# Reading a Nanobody Interface, One Mutation at a Time

The target is cytosine deaminase from the bacterium *Alistipes*, an enzyme that converts cytosine to uracil; the chain used here may be only one domain of it.

Target sequence: MSFSVPHRRIASNLFWSPAGIVRHPLVEIDSRGRVLSVVSCPDPDRLPFVEFRSGLFVPDFPVGFRAAFAALPADTPLSESLPAVITPGRGIPVLISGLDYAVLRLLPSARIEKV

The site combines strand residues (Phe15 to Ser17, Ile21, Val22, Glu28 and Leu36 to Ser40) with loops holding Pro18, Ala19, Asp30, Arg34, Val35, Pro59, Asp60 and Pro88 to Arg90. It is largely hydrophobic, with a few charges around it and strand backbone open to hydrogen bonding.

The binder is a nanobody, a single antibody domain that grips through three loops, CDR1 to CDR3. Numbering is sequential along each chain.

Starting binder sequence: DVQLVESGGGLVQAGGSLRVSCAASGRTSVLKVMGWFRQAPGKEREFVAAIIRSGGRTYYADSVKGRFTISRDSAKNTVYLQMNSLKPEDTAVYYCAAALYAIVDEEINEKWFAYWGQGTQVTVSS

Predicted complex (target, then binder):
């Protein structure tokens, strides 16, 4: 029997991937923040042990995430700017909030937090 | 970068068996899903089978359930598709594919797969 930190289940507004956006994602991550699975789950309130965190889930954001976030161009949609800074399998999961979700553009209130 | 190379295709009689293999090389640690798609002449490419790296869960198209088995050798970064009870309608080019994220819905959508092999021909004669 091993003592392991249980993985987390996080419901958010959007999940970013290079291939497109998952809406209403339910994201399972391991104790090191690696994404185990992503499903679209419009009604997560019916599930136990779900964390609710608003924003755009980005799975492999640079480790120096505050500096990398500050360098993102405010006038460019994240769909265009994120591919330039994301290396799949390298980085940390973050949530970016304060977005215009229709175009994925940072608003003046935009912020980033580590998951 | 990741490269996928299929092997093991060929000609087989209906009712026979064949195993195809897909070897991944390069930055294989980023791959979360590996799987198989196929394309018959004049048809759109369709999902066949996939295996999730974490936990090893497998998914199959209805048309192959009970006949095909996907498996993985993590030491070799290789997935296999064991195809039994083959039918002429299984004739297709079989493509190995890999995804960077384990995005799962009721059907595995090819849009989520970032890497593709060149394909290997499987021909099932009557």
């Amino acid at each position: 029997m091993s003592f392991s930190v249980p993985h987390r289940r996080i419901a958010s507004n959007l999940f970013w991937s290079p291939a497109g956006i998952v809406r209403h994602p339910l994201v399972e991550i391991d104790s090191r923040g690696r994404v185990l699975s992503v499903v679209s789950c419009p009604d997560p309130d019916r599930l136990p042990f779900v964390e609710f965190r608003s924003g755009l889930f980005v799975p492999d954001f640079p480790v120096g995430f505050r500096a990398a976030f500050a360098a993102l161009p405010a006038d460019t949609p994240l769909s265009e700017s994120l591919p330039a800074v994301i290396t799949p399998g390298r980085g940390i999961p973050v949530l970016i909030s304060g977005l215009d979700y229709a175009v994925l553009r940072l608003l003046p209130s935009a912020r980033i937090e580590k998951v | 970068d990741v490269q996928l190379v299929e092997s093991g295709g060929g000609l087989v009689q209906a009712g026979g068996s064949l195993r195809v293999s897909c070897a991944a090389s390069g930055r294989t640690s980023v791959l979360k899903v590996m799987g198989w798609f196929r394309q018959a002449p004049g048809k759109e490419r369709e999902f066949v089978a996939a295996i999730i790296r974490s936990g090893g869960r497998t998914y199959y198209a209805d048309s192959v359930k009970g006949r095909f088995t996907i498996s993985r050798d993590s030491a070799k970064n290789t997935v296999y598709l064991q195809m039994n009870s083959l039918k002429p309608e299984d004739t297709a080019v079989y493509y190995c594919a890999a995804a960077l994220y384990a995005i799962v819905d009721e059907e595995i959508n090819e849009k989520w797969f970032a890497y593709w092999g060149q394909g290997t021909q499987v021909t099932v004669s009557s």

Every structure and every verdict below is computed from modelled interfaces, not measured. Each candidate is compared with the baseline, the best design so far.

## 1. A102L

Ala102 sits in CDR3 of the binder. Its backbone hydrogen-bonds with the backbone of target Val38, while its small side chain adds little.

Relative to the baseline, A102L makes the binder a better binder of the target, by prediction. It becomes the new baseline. Leu102 keeps the Val38 bond, adds a backbone bond with Leu36 and rests against Ser37. Elsewhere, binder Arg57 forms a salt bridge with Glu28, Lys32 reaches Arg34, and Tyr101 trades Ser17, Pro18 and Asp60 for Phe15. The larger hydrophobic side chain probably suits this surface better.

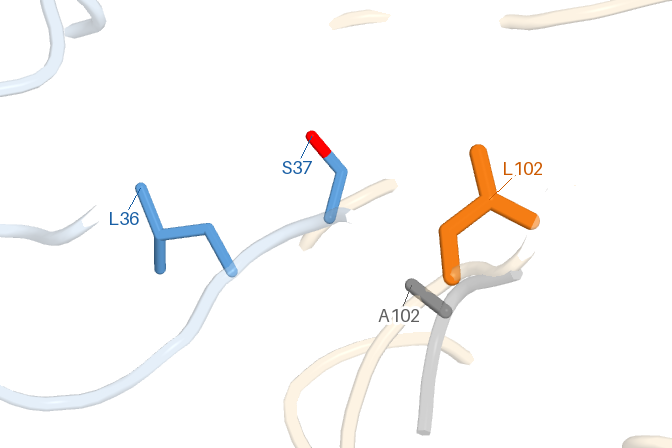
A102L, with the old side chain in gray, the new one in orange and target residues Leu36 and Ser37 in blue. Only one of the repeated predictions is pictured each time, with dashes for its possible hydrogen bonds; the text follows the consensus of the predictions, so the two can differ.

## 2. R57H/L102Y

This candidate changes two loops. Arg57, in CDR2, holds a salt bridge with target Glu28. Leu102, in CDR3, makes the backbone bonds with Leu36 and Val38 and covers Ser37.

With R57H/L102Y, the binder is predicted to hold the target far less firmly, so the baseline stays. The modelled placement is too uncertain for new contacts to be read. Losing arginine's full positive charge opposite Glu28 may contribute, but the pair cannot be separated here.

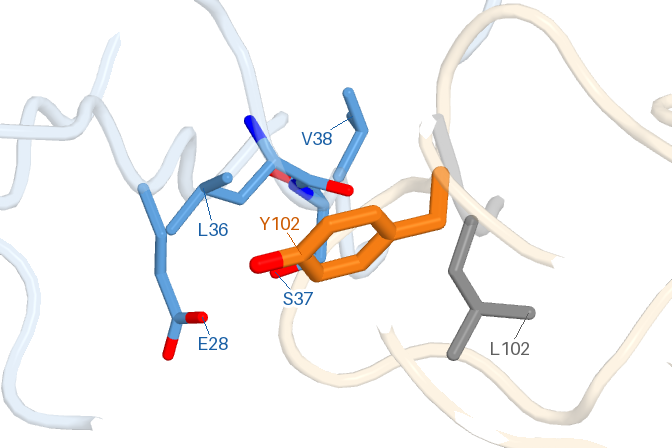
L102Y laid onto the earlier design's pose, near target residues Glu28, Leu36, Ser37 and Val38.

## 3. W112N

Trp112 lies near the end of CDR3, its broad aromatic ring against target Ala19, Gly20 and Val22. Asparagine is smaller and polar.

W112N seems to enhance predicted affinity, and it is carried forward into the baseline. Asn112 only grazes Ala19, and binder Ile103 loses its contact with Val22. Neighbouring Lys111 now rests on Ala19. On balance contact is lost, so the contacts don't explain the gain.

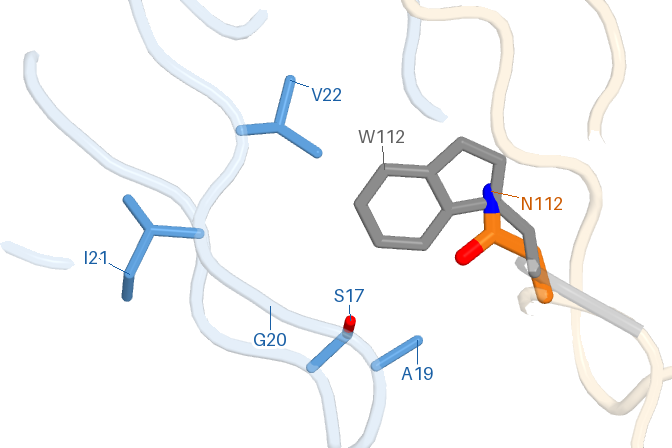
W112N, near target residues Ser17, Ala19, Gly20, Ile21 and Val22.

## 4. V104T/N112I

Both mutations are in CDR3. Val104 makes backbone hydrogen bonds with target Val38 and Ser40, and its side chain meets Val39. Asn112 skims Ala19.

Relative to the baseline, V104T/N112I makes the binder a far poorer predicted binder of the target. The baseline is unchanged. Thr104 keeps only the Val38 bond, and Ile112 touches Ala19 as lightly as asparagine did. Arg57 also loses its salt bridge with Glu28, and Lys32 leaves Arg34. Threonine's polarity may suit Val39 poorly, though the two mutations are not isolated.

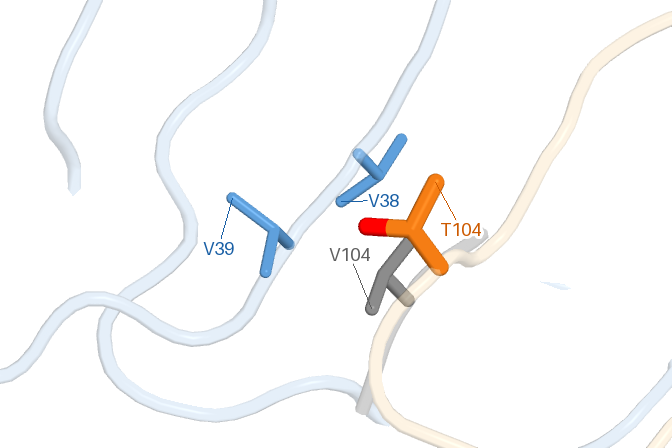
V104T, near target residues Val38 and Val39.

## 5. L102V

Leu102 comes up again, this time alone. It bonds through its backbone with target Leu36 and Val38 and covers Ser37. Valine is also hydrophobic, but shorter.

With L102V, the binder is expected to hold the target far less firmly, and the mutation is dropped. Val102 keeps every direct contact leucine had. The differences lie elsewhere: Arg57 loses Glu28, and Lys32 loses Arg34. Valine's smaller size may support the surrounding interface less well.

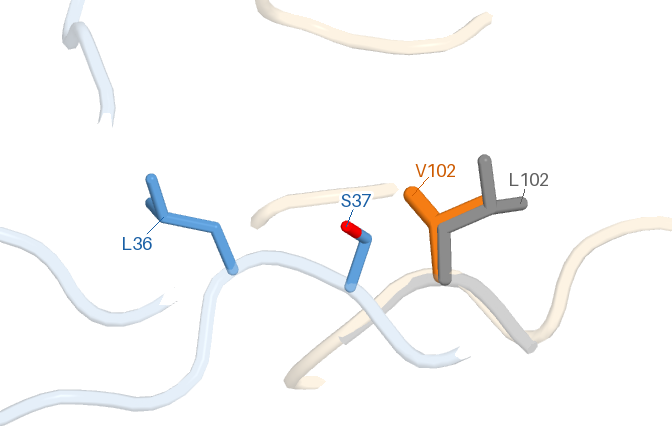
L102V, near target residues Leu36 and Ser37.

## 6. K32Y

Lys32, in CDR1, lies along target Arg34 and Leu36. Lysine and Arg34 are both positive, so tyrosine removes a like-charge pairing and adds an aromatic ring.

K32Y seems to diminish predicted affinity, and the baseline stays. Tyr32 keeps Leu36 and gains Ser4 but gives up Arg34, while Val104 loses Val39. Relieving the like charges evidently doesn't compensate in the model; the lost contacts may be part of the reason.

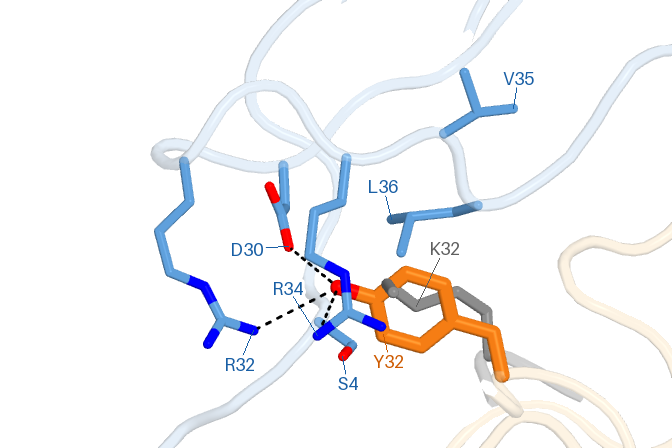
K32Y, near target residues Ser4, Asp30, Arg32, Arg34, Val35 and Leu36.

## 7. Y101N/L102D

Two neighbours in CDR3 change together. Tyr101 spreads over target Phe15, Val35, Leu36 and Pro59; Leu102 supplies the backbone bonds with Leu36 and Val38 and contacts Ser37.

Relative to the baseline, Y101N/L102D makes the binder a far poorer binder of the target, by prediction. The baseline holds. No reliable placement emerges, so there are no new contacts to interpret. Replacing two large, mostly hydrophobic side chains with a polar one and a charged one probably suits this greasy patch badly, but neither can be blamed alone.

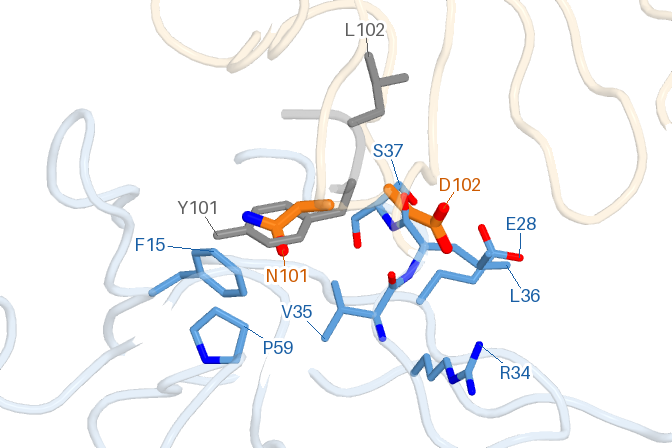
Y101N and L102D laid onto the earlier design's pose, near target residues Phe15, Glu28, Arg34, Val35, Leu36, Ser37 and Pro59.

## 8. R27Y

Arg27, at the start of CDR1, lies against target Arg90 despite their matching charges. Tyrosine is neutral and aromatic.

With R27Y, the binder is predicted to hold the target far less firmly, so arginine stays. Tyr27 finds no lasting contact with the target, and Lys111 loses Ala19. The shorter reach of tyrosine is a plausible reason.

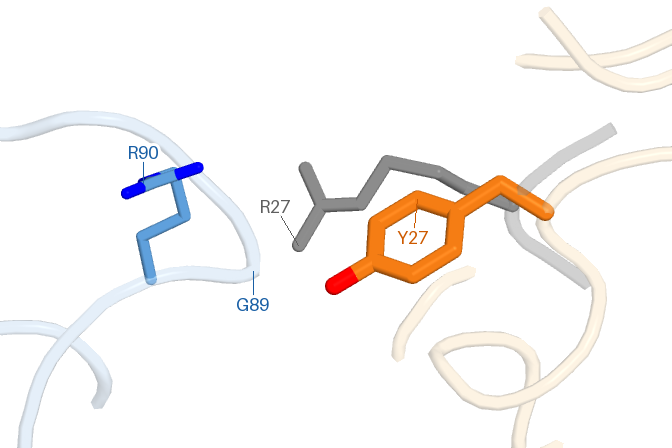
R27Y, near target residues Gly89 and Arg90.

## 9. L100T

Leu100 opens the contacting stretch of CDR3, resting on target Pro88 and Gly89. Threonine is smaller and partly polar.

L100T seems to diminish affinity strongly in the prediction, and it is not kept. Thr100 still meets Gly89 but loses Pro88. Proline offers a hydrophobic surface, which leucine probably covers better.

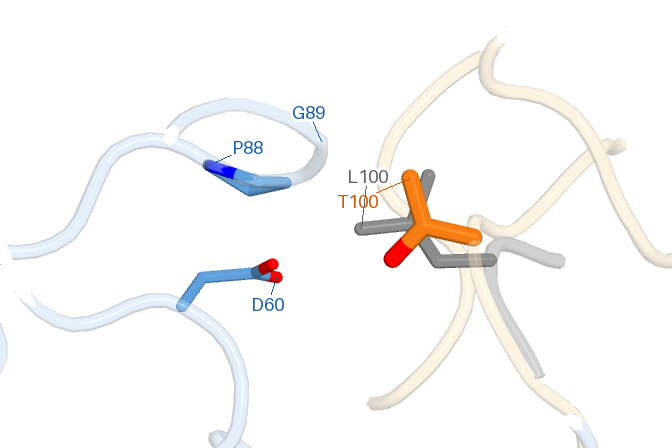
L100T, near target residues Asp60, Pro88 and Gly89.

## 10. S29F/N109H

Ser29, in CDR1, just brushes target Arg34. Asn109, in CDR3, has no steady contact with the target. Both are replaced by larger, aromatic side chains.

Relative to the baseline, S29F/N109H makes the binder a better predicted binder of the target, and both mutations are carried forward. Yet neither Phe29 nor His109 makes a steady target contact. The contacts leave the gain unexplained, and the credit cannot be divided.

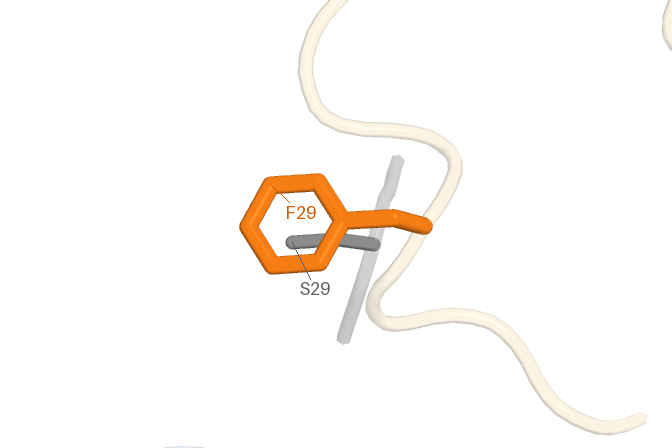
S29F, with no target residue close enough to be drawn.

## 11. L100T, on the new baseline

The same mutation returns in a changed background. Leu100 again rests on target Pro88 and Gly89.

With L100T, the binder is again modelled as holding the target far less firmly, and the baseline stands. Thr100 keeps Gly89 and loses Pro88, as before. Arg27 gains Arg90 and Ile103 gains Phe15 and Val38, while Leu102 loses Ser37. Those gains don't rescue the candidate, which fits a need for hydrophobic cover at Pro88.

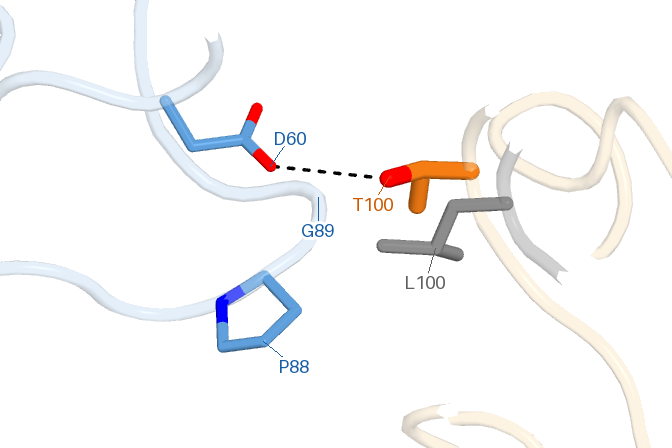
L100T on the later baseline, near target residues Asp60, Pro88 and Gly89.

## 12. V104A

Val104, in the middle of CDR3, bonds through its backbone with target Val38 and Ser40 and places its side chain on Val39. Alanine stays nonpolar but is smaller.

V104A seems to diminish predicted affinity by a large margin, so valine remains. Ala104 keeps Val38 and Val39 but loses the Ser40 bond. Asp1 gains a salt bridge with Arg90 and Arg27 a hydrogen bond to the backbone of Gly89, but Arg57 loses Glu28. Alanine probably fills the space less well.

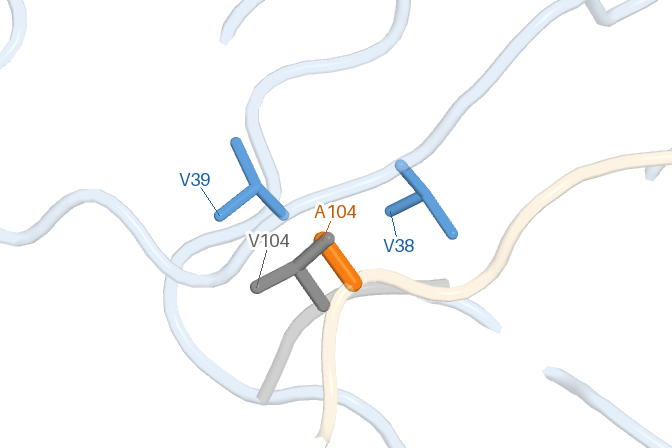
V104A, near target residues Val38 and Val39.

## 13. V30I

Val30, in CDR1, has no steady contact with the target. Isoleucine is slightly larger and equally hydrophobic.

Relative to the baseline, V30I makes the binder a roughly equivalent binder of the target, by prediction, and it is not carried forward. Ile30 merely grazes Gly89. So small a change at the margin plausibly matters little.

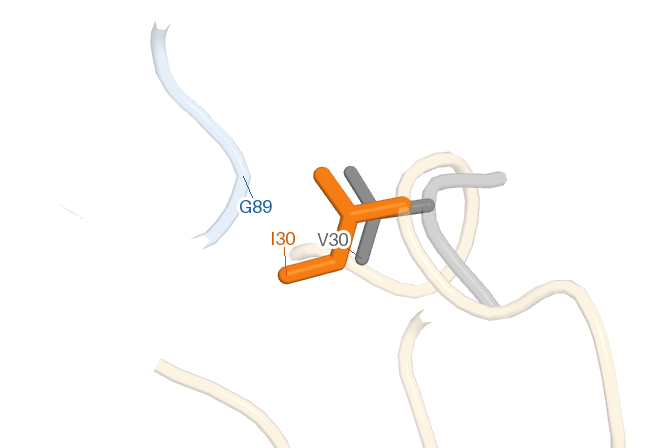
V30I, near target residue Gly89.

## 14. L102T

Leu102 still bonds through its backbone with target Leu36 and Val38 and covers Ser37. Threonine is shorter and carries a hydroxyl group.

With L102T, the binder is predicted to hold the target far less firmly, and leucine stays. Thr102 keeps only the Val38 bond. Arg57 loses Glu28, Tyr101 loses Leu36 and Val104 loses its Ser40 bond, while His109 and Asn112 gain contacts with Ala19. The loss of hydrophobic bulk is a likely contributor.

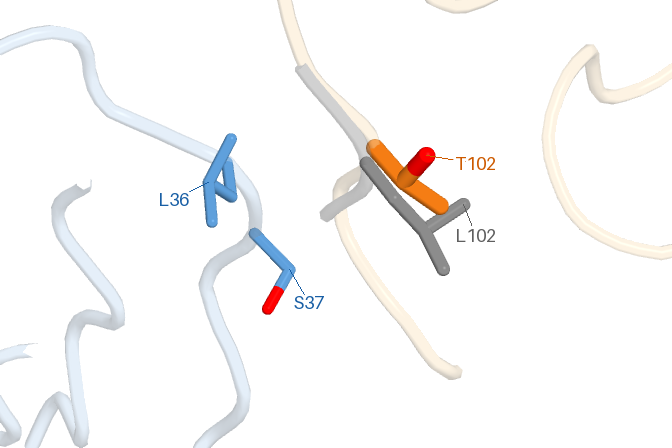
L102T, near target residues Leu36 and Ser37.

## 15. D105Q

Asp105, in CDR3, touches target Val22 and Ser40. Glutamine is longer and removes the negative charge.

D105Q seems to diminish predicted affinity, and the baseline is kept. Gln105 holds on to Val22 but drops Ser40, a lost polar neighbour that may account for part of the result.

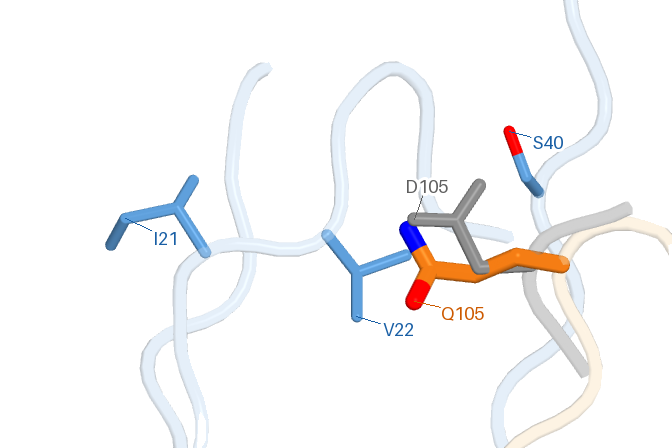
D105Q, near target residues Ile21, Val22 and Ser40.

## 16. L102V, on the new baseline

Valine is tried again at 102, now alongside Phe29 and His109. Leu102 has the same contacts with target Leu36, Ser37 and Val38 as before.

Relative to the baseline, L102V makes the binder a far poorer predicted binder of the target, and it is set aside. Val102 again preserves the direct contacts. Asp1 gains Arg90, Arg27 the backbone of Gly89 and Phe29 Arg34, but Arg57 loses Glu28 and Val104 loses Ser40. Valine's smaller size again seems the likeliest reason.

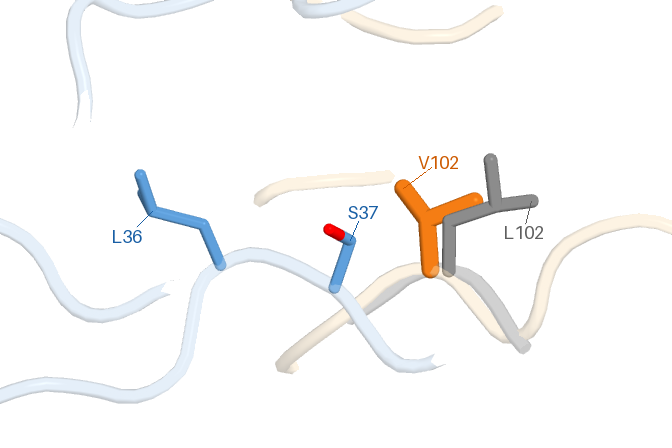
L102V on the later baseline, near target residues Leu36 and Ser37.

## 17. R57T

Arg57, in CDR2, forms the salt bridge with target Glu28. Here it changes alone, to a short, neutral threonine.

With R57T, the binder is expected to hold the target far less firmly, so arginine remains. The model gives no dependable placement for Thr57. Threonine cannot replace the charge pairing, which is the probable reason.

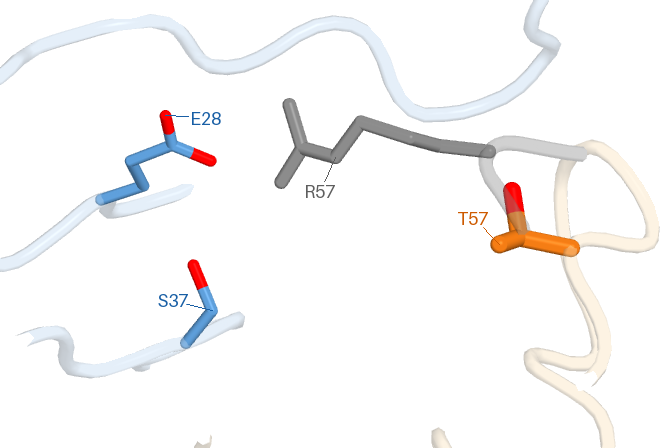
R57T, near target residues Glu28 and Ser37.

## The final design

The overall best is the candidate from trial 10, carrying A102L, W112N, S29F and N109H. It is predicted to bind far better than the starting design.

Final binder sequence: DVQLVESGGGLVQAGGSLRVSCAASGRTFVLKVMGWFRQAPGKEREFVAAIIRSGGRTYYADSVKGRFTISRDSAKNTVYLQMNSLKPEDTAVYYCAAALYLIVDEEIHEKNFAYWGQGTQVTVSS

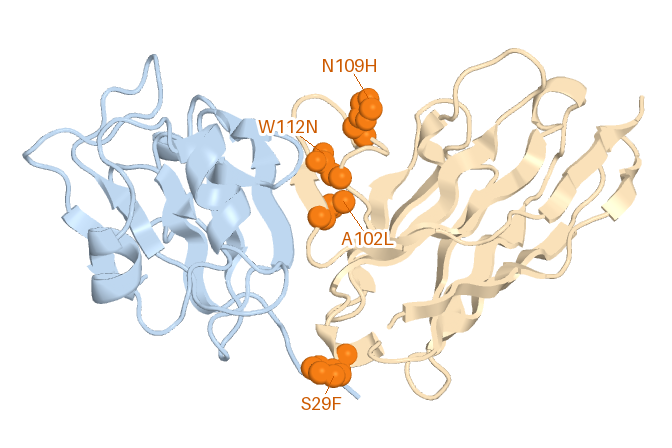
The whole final complex, with the target in pale blue, the binder in pale orange and the side chains that differ from the start as orange spheres.

## What this target wants from a binder

The predictions favor a CDR3 that lies along target residues 36 to 40 with hydrophobic side chains of the right size. Position 102 favors leucine: alanine, valine and threonine all rank lower, even though valine keeps the same direct contacts. Position 104 favors valine; alanine alone is much worse, and threonine fared badly alongside another mutation. Position 100 favors leucine over threonine, facing Pro88. Tyr101 covers a broad hydrophobic patch, but its only replacement came paired, so its own importance remains unproven.

Around that core, charge matters. Arg57 is favored opposite Glu28, and candidates that lose this salt bridge rank far lower. Arg27 and Lys32 are worth keeping against tyrosine, even near target arginines, and Asp105 is favored over glutamine.

Avoid trimming or adding polarity at 100, 102 and 104, and avoid giving up the positive charge at 57. More contact is not always better: at 112, asparagine is favored over a tryptophan that touches more. The benefit of Phe29 with His109 is a shared one, and its cause is still open.